# Nanobody mutations at a mixed polar and apolar site

The site on this target, an anti-sigma factor antagonist from the Bacteroidota/Chlorobiota group, posed a problem of mixed chemistry. Across its helices, loops and a short strand, charged groups that are costly to strip of water lay beside aliphatic side chains that favor burial.

Target sequence: MAVKTSTLDGGVGLIEVKGSLAGGEETDQLRRAVAGFADRNYDKLIVDLSGVTYMNSTAIGVLVGAHTSYTRKGWKVKLTGLNKNIDSIFVITKLSLVFDVHDSLDEAKVSFT

Starting nanobody sequence: QVQLVESGGGSVQAGGSLRLSCVASGDISSLKIVGWFRQAPGKEREGVAALRLSLGNTYYADSVKGRFTVSLDNAKNTVYLQMNSLKPEDTALYYCAAKVRLSGYYLDPEYYDYWGQGTQVTVSA

Predicted structure:
């Protein structure tokens, strides 16, 4: 599976994504993983994208939806591990204003404390 | 605390070149982005270029693309702005600035945490 879920200390949900997020099954798995943590009332979520090579607009929309849903509840979603190309897309499209992005999983974890 | 010190400003004829330096000291491990900004008399401060330190990505204002290059010398904790094909409209006080967060706009001064005092660049016709 391209999407793995786990929990970290302090009630933090972790979603690890690998491969290409182009609107297919991997993108649906990501959507379901986010919903699963929300249904269990995990108010802190990290999406680790360090294994992601490509994202299309559908996949970005899933992340925007997660951010919007979590923010409405006062909950936090953090992204980490963007590669060079995806980082440039986020800056150019102004998604860097939307998402709380960190360079590494460790930095994202520390940011909750 | 982070301190940023710019140097390399001066006067040059149109078509000339200058290289600005920004030396960072203090708690520099917290920095994520270094940016160059400029302010001409009677104008607002504007973003010129930015460097994302960990990934090496560079970003440029449209007005300087192809003429200016930002780079890093990690060993010297120094960020450079190479300015080529200078025009009189490039005349401004140039500032080095740094951000500790990846969120926000890289060419918007509102998102920067630390600032140098500036170095003057004057381009004669």
């Amino acid at each position: 599976m391209a999407v793995k879920t786990s929990t970290l200390d302090g009630g933090v949900g972790l979603i690890e994504v690998k491969g290409s997020l182009a609107g297919g099954e991997e993108t649906d798995q990501l959507r379901r993983a986010v919903a699963g943590f929300a249904d269990r009332n995990y108010d802190k979520l990290i999406v680790d994208l360090s294994g992601v090579t490509y994202m299309n607009s559908t996949a970005i929309g899933v992340l925007v939806g997660a951010h919007t849903s979590y923010t409405r509840k006062g909950w936090k979603v953090k992204l980490t591990g963007l590669n060079k190309n995806i980082d440039s897309i986020f800056v150019i499209t102004k998604l860097s204003l939307v998402f709380d992005v960190h360079d590494s999983l460790d930095e994202a974890k520390v940011s909750f404390t | 605390q982070v301190q940023l010190v710019e140097s390399g400003g001066g006067s040059v004829q149109a078509g000339g070149s200058l290289r600005l330096s920004c030396v960072a000291s203090g708690d520099i491990s917290s920095l994520k982005i270094v940016g160059w900004f400029r302010q001409a008399p009677g104008k607002e401060r504007e973003g010129v270029a930015a460097l994302r330190l960990s990934l090496g990505n560079t970003y440029y204002a449209d007005s300087v693309k192809g003429r200016f290059t930002v780079s890093l010398d990690n060993a010297k904790n120094t960020v450079y702005l190479q300015m080529n094909s200078l025009k009189p409209e490039d005349t401004a006080l140039y500032y080095c600035a740094a951000k500790v967060r990846l969120s926000g706009y890289y060419l918007d001064p509102e998102y920067y945490d630390y600032w140098g005092q500036g170095t003057q660049v004057t381009v004669s016709a």

All structures were predicted, and every binding outcome was computed from them rather than measured. Numbering ran sequentially along each chain, and residues belong to the nanobody unless marked as the target's. Each trial modified the best design so far, called the reference.

## Trial 1: p.Ser54Leu

Leucine replaced CDR2 Ser54, which hydrogen-bonded to target Asp103. The mutation was predicted to be beneficial and entered the reference. Leu54 rested against the same aspartate, suggesting that added contact surface outweighed the lost bond.

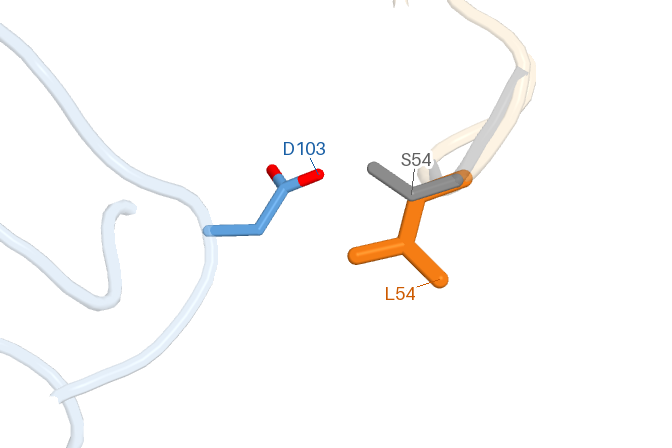
p.Ser54Leu beside target Asp103, with the old side chain gray, the new one orange and the target blue. Here and below, any dashes link polar atoms that lie close in one sampled model; the text counts only contacts that most of the models share.

## Trial 2: p.Leu54Arg/p.Asn57Leu

In CDR2, Leu54 touched target Asp103, while Asn57 lay against target Lys84 and hydrogen-bonded to its backbone. With arginine and leucine in their places, the variant was predicted to bind far worse and was dropped. No reliable pose emerged, and neither mutation could be singled out.

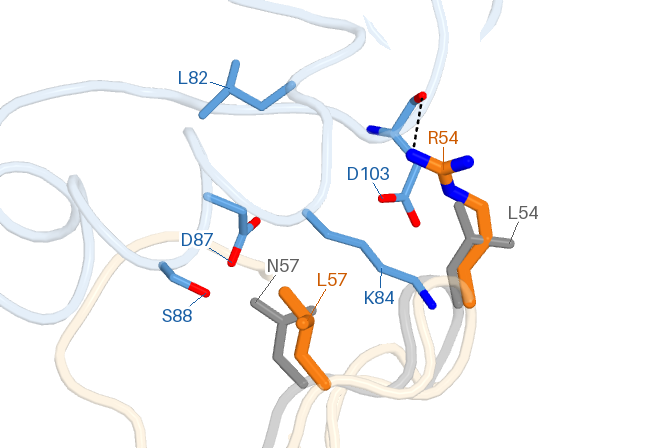
p.Leu54Arg/p.Asn57Leu with target Lys84, Asp87 and Asp103.

## Trial 3: p.Leu102Arg

CDR3 Leu102, which sat against target Val101 and His102, became arginine. This was predicted to be strongly deleterious, so leucine stayed. The complex was too uncertain to interpret, but a long, charged side chain probably suited this strand surface poorly.

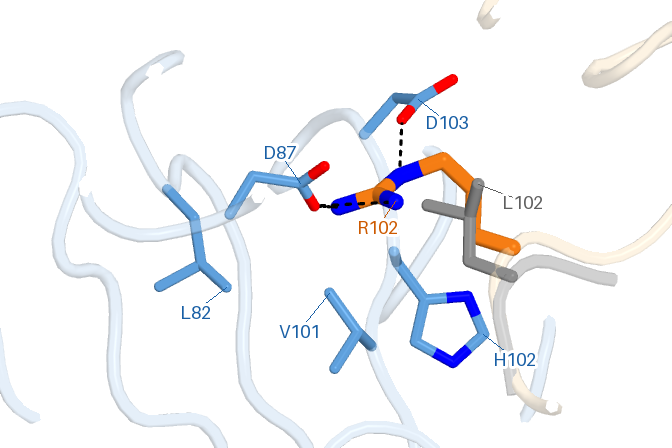
p.Leu102Arg with target Val101, His102 and Asp103.

## Trial 4: p.Asn57Ile/p.Leu102Tyr

Isoleucine replaced Asn57, the partner of target Lys84, and tyrosine replaced Leu102 beside target Val101 and His102. Predicted binding was much worse, and the reference stood. Without a dependable pose, the lost amide and the added ring both remained possible causes.

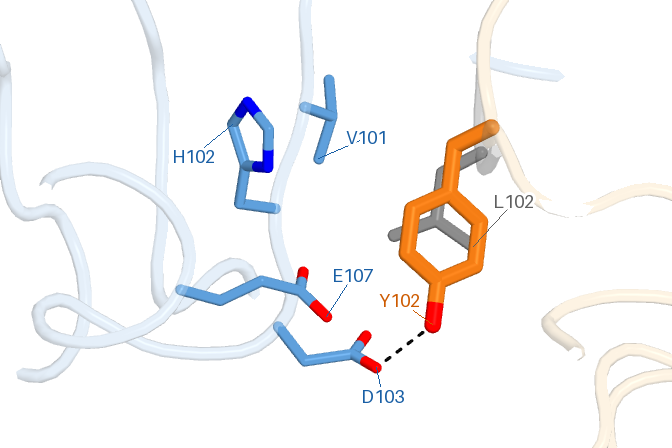
The p.Leu102Tyr mutation with target Val101, His102, Asp103 and Glu107.

## Trial 5: p.Tyr106Arg/p.Tyr111Phe

CDR3 Tyr106 and Tyr111, which touched target Val91 and Leu97 respectively, became arginine and phenylalanine. The pair was predicted to be highly deleterious and was discarded.

Both contacts survived. Arg106 added a salt bridge to target Asp87 and Asn57 a hydrogen bond to target Ser88, while Leu55 lost contact with that aspartate. The polar gains may not have repaid their desolvation cost, although losing the Tyr111 hydroxyl could also have mattered.

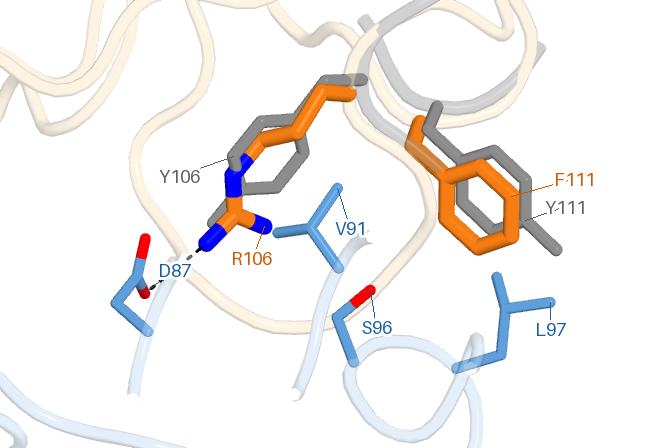
p.Tyr106Arg/p.Tyr111Phe with target Asp87, Val91 and Leu97.

## Trial 6: p.Tyr106Phe

Phenylalanine removed only the hydroxyl from Tyr106, next to target Val91. The change was predicted to be neutral and was not kept. The ring still met the valine, so the hydroxyl appeared dispensable.

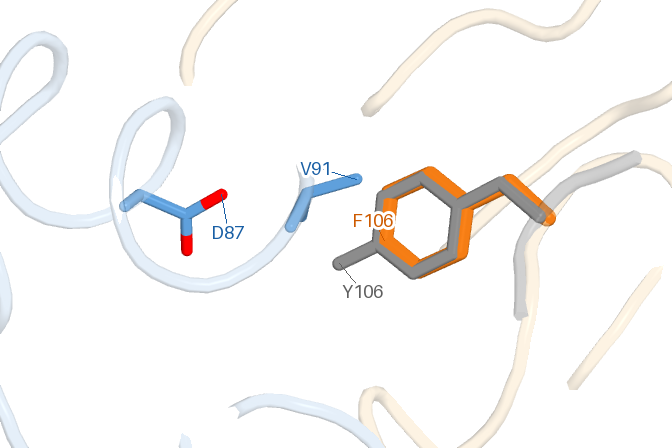
p.Tyr106Phe with target Asp87 and Val91.

## Trial 7: p.Leu102Tyr

Tyrosine replaced Leu102 against target Val101 and His102, this time alone. The variant was predicted to bind far worse and was set aside. It had no trustworthy pose, perhaps because the ring was too bulky. This mutation alone could have accounted for trial 4.

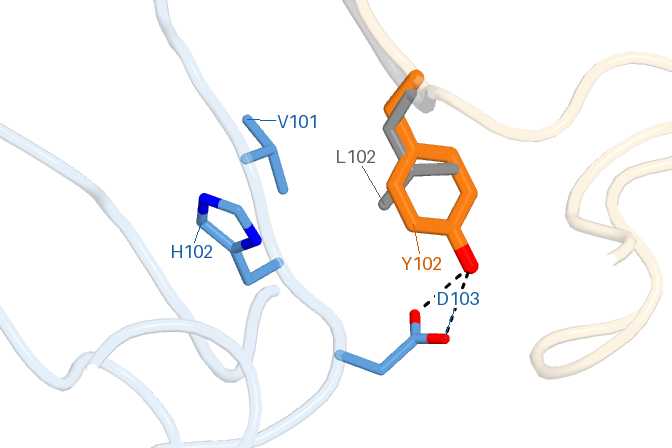
p.Leu102Tyr with target Val101, His102 and Asp103.

## Trial 8: p.Tyr105Thr/p.Tyr106Val

CDR3 Tyr105 and Tyr106, lying on target Leu97 and Val91 respectively, became threonine and valine. Together they were predicted to be strongly beneficial, and the variant became the reference.

Each smaller residue kept its partner, although target Asp87 lost its hydrogen bond from Tyr59 and its packing with Arg52. Compact, β-branched side chains may have fitted this apolar patch more easily. The contacts did not explain the size of the gain, and neither mutation could be credited alone.

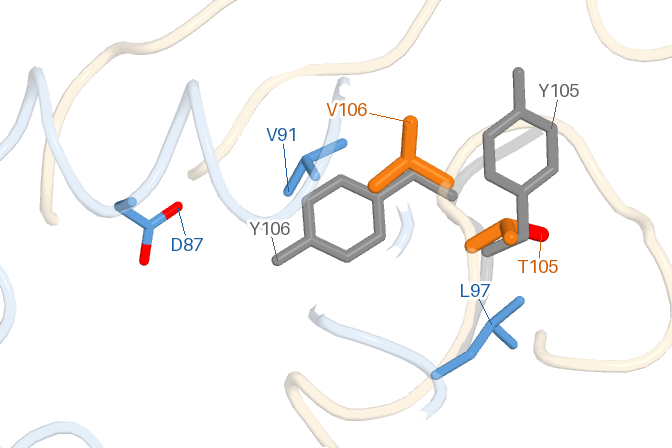
p.Tyr105Thr/p.Tyr106Val with target Asp87, Val91 and Leu97.

## Trial 9: p.Leu102Ile

Leu102, still against target Val101 and His102, became its isomer isoleucine. This design was predicted to bind better and took over as the reference. Ile102 kept both contacts and reached target Asp103, while neighboring Ser103 gained hydrogen bonds to the backbone of target Phe99 and Val101. Moving the branch point apparently helped the loop settle along the strand.

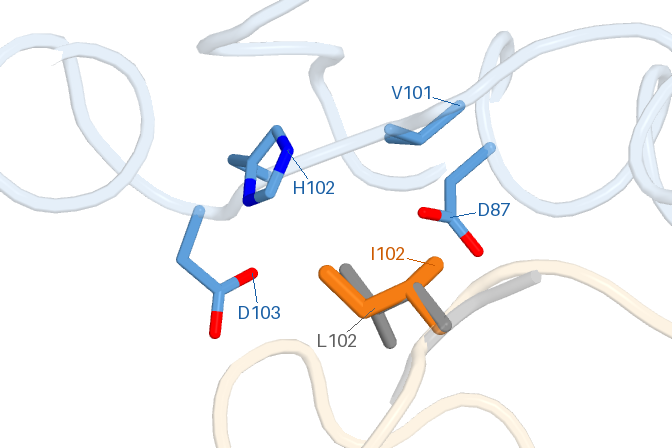
p.Leu102Ile with target Val101, His102 and Asp103.

## Trial 10: p.Tyr59His

Histidine replaced CDR2 Tyr59, which leaned on target Val91. The mutation was predicted to be deleterious, and tyrosine was retained. His59 touched target Ser88 and Val91, and Asn57 gained hydrogen bonds to target Asp87 and Ser88. Even so, the smaller, more polar ring may have covered the valine less well.

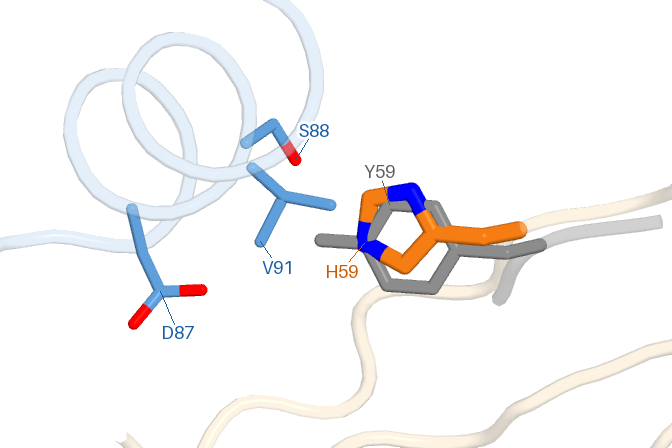
p.Tyr59His with target Asp87, Ser88 and Val91.

## Trial 11: p.Gly104Met

CDR3 Gly104, whose backbone hydrogen-bonded to the backbone and side chain of target Ser96, became methionine. Binding was predicted to be far worse, leaving the reference unchanged. Met104 only grazed target Ser96 and Leu97, the bonds disappeared, and Tyr111 lost contact with that leucine. A side chain here probably blocked the backbone's close approach.

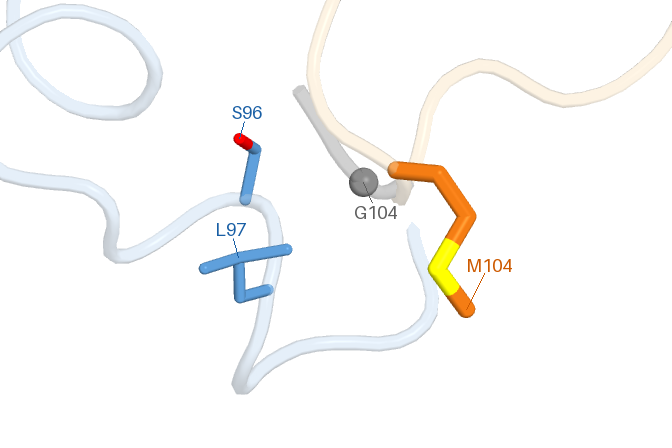
p.Gly104Met with target Ser96 and Leu97.

## Trial 12: p.Gly56Leu

Leucine replaced CDR2 Gly56, which made only marginal contact with target Lys84. It was predicted to be strongly deleterious and was not adopted. Leu56 was just as peripheral, so the contacts offered no explanation. The loop may have needed glycine's backbone freedom.

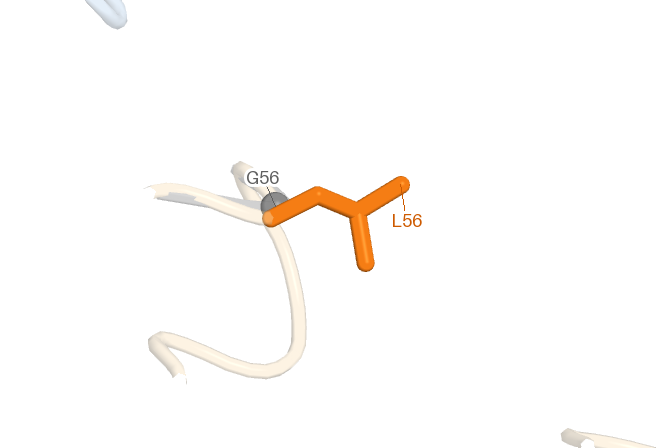
p.Gly56Leu, with no target residue near enough to draw.

## Trial 13: p.Ile102Asn

Ile102, spanning target Val101, His102 and Asp103, became asparagine. The variant was predicted to bind much worse, and isoleucine stayed. Its placement was uncertain, but a polar amide was presumably a poor substitute for hydrocarbon of similar size.

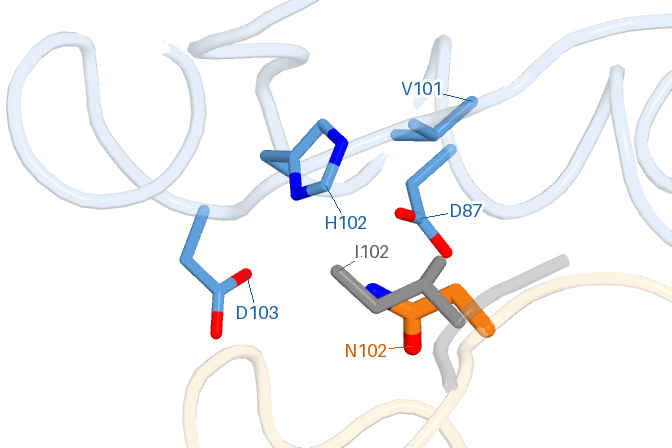
p.Ile102Asn overlaid on the reference pose, with target Val101, His102 and Asp103.

## Trial 14: p.Asn57Ile

Asn57, bonded to the backbone of target Lys84, was changed to isoleucine on its own. This was predicted to be highly deleterious and was rejected. No credible pose resulted, plausibly because an aliphatic side chain could not supply that hydrogen bond.

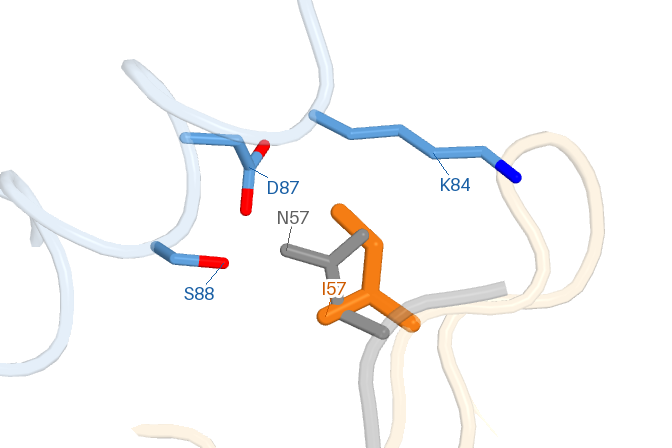
p.Asn57Ile with target Lys84, Asp87 and Ser88.

## Trial 15: p.Leu54Pro

Proline replaced Leu54 beside target Asp103. Far worse binding was predicted, so the reference kept leucine. The variant could not be placed reliably. Proline's constrained ring and missing backbone NH may have distorted CDR2.

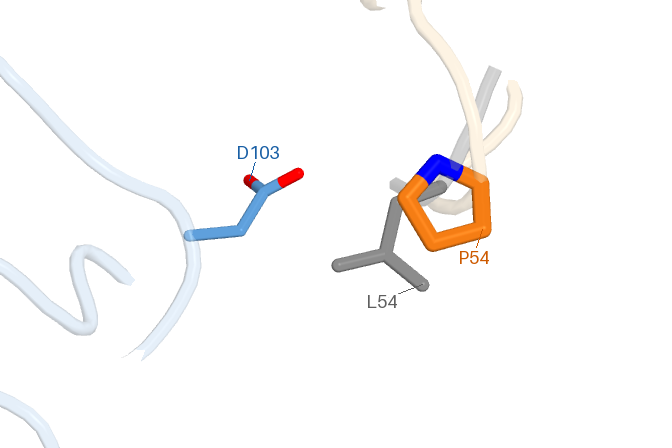
p.Leu54Pro overlaid on the reference pose, with target Asp103.

## Trial 16: p.Asn57Arg

Arginine took the place of Asn57 against target Lys84. The mutation was predicted to be severely deleterious and was dropped, with no well-defined pose to inspect. Arginine can donate hydrogen bonds, so this result and the aliphatic variants suggested a need for asparagine's short, neutral amide.

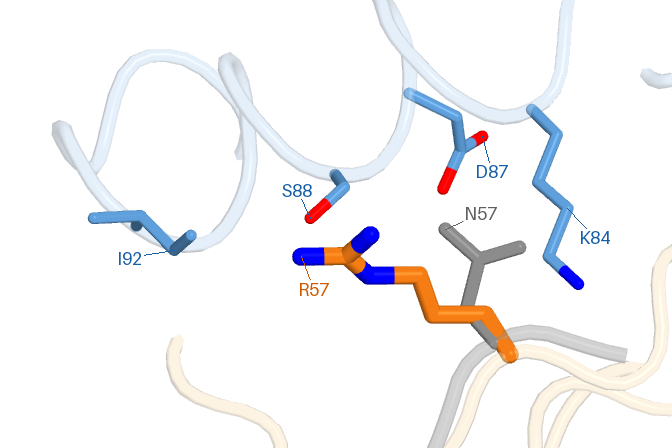
p.Asn57Arg overlaid on the reference pose, with target Lys84, Asp87, Ser88 and Ile92.

## Trial 17: p.Ile102Val/p.Tyr111Arg

Valine replaced Ile102 along target Val101 to Asp103, and arginine replaced Tyr111 on target Leu97. The pair was predicted to bind worse and was not carried forward. Val102 retained only target Val101, and Arg111 scarcely reached target Leu97. Reduced packing at either position could have been responsible.

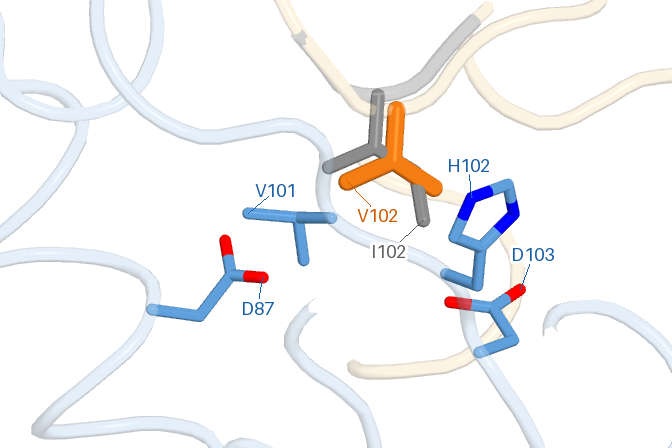
The p.Ile102Val mutation with target Val101, His102 and Asp103.

## Trial 18: p.Leu54Arg/p.Gly104Tyr

Leu54, on target Asp103, became arginine, and Gly104, bonded to target Ser96, became tyrosine. The combination was predicted to be strongly deleterious, and the reference held.

Arg54 kept contact with target Asp103, adding a salt bridge and a hydrogen bond to its backbone. Tyr104 lay on target Leu97 without glycine's hydrogen bonds, Thr105 lost that leucine, and Ser103 lost its bonds to the target backbone. Disruption of CDR3 seemed likely given trial 11, although Arg54 was never tested alone.

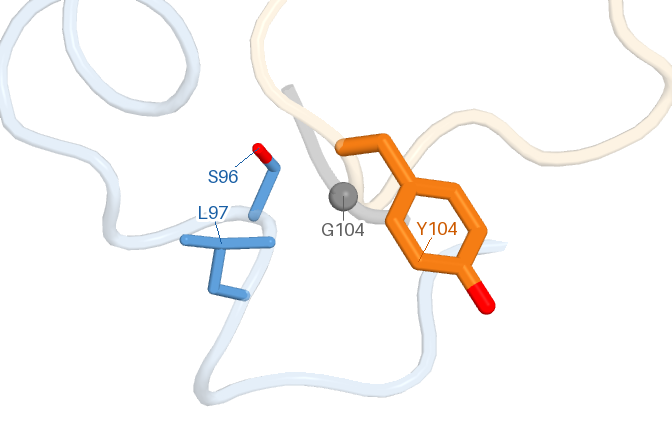
The p.Gly104Tyr mutation with target Ser96 and Leu97.

## Final design: p.Ser54Leu/p.Leu102Ile/p.Tyr105Thr/p.Tyr106Val

The best design came from trial 9 and included the mutations of trials 1 and 8. It was predicted to bind far better than the starting nanobody, with a confidently modelled interface.

Final sequence: QVQLVESGGGSVQAGGSLRLSCVASGDISSLKIVGWFRQAPGKEREGVAALRLLLGNTYYADSVKGRFTVSLDNAKNTVYLQMNSLKPEDTALYYCAAKVRISGTVLDPEYYDYWGQGTQVTVSA

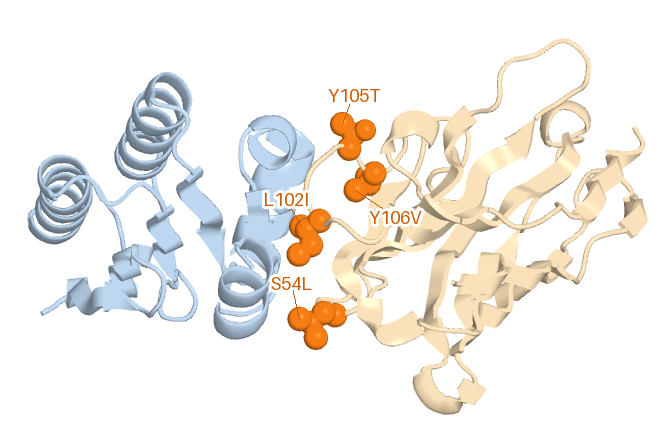
The final complex, with the target pale blue, the nanobody pale orange and the mutated side chains as orange spheres.

## What the predictions favored

In CDR3, the predictions favored a compact fit. Isoleucine suited position 102 against the target strand, while Ser103 bonded to the target backbone and Gly104 to target Ser96. Thr105 and Val106, favored as a pair, joined Tyr59 and Tyr111 in covering target Val91 and Leu97.

On the polar side, Lys32 formed salt bridges with target Asp103 and Glu107, and Arg52 with target Asp87 and Asp103, while Leu55 touched target Asp87. These positions were never varied. Leucine was preferred at 54, and asparagine at 57, where it bonded to the backbone of target Lys84.

The predictions argued against bulky replacements for Gly56 or Gly104, proline at 54, aliphatic residues or arginine at 57, histidine at 59, and charged, polar or aromatic residues at 102. Added salt bridges did not ensure better predicted binding, which appeared to depend more on close packing and preserved hydrogen bonds to the target backbone.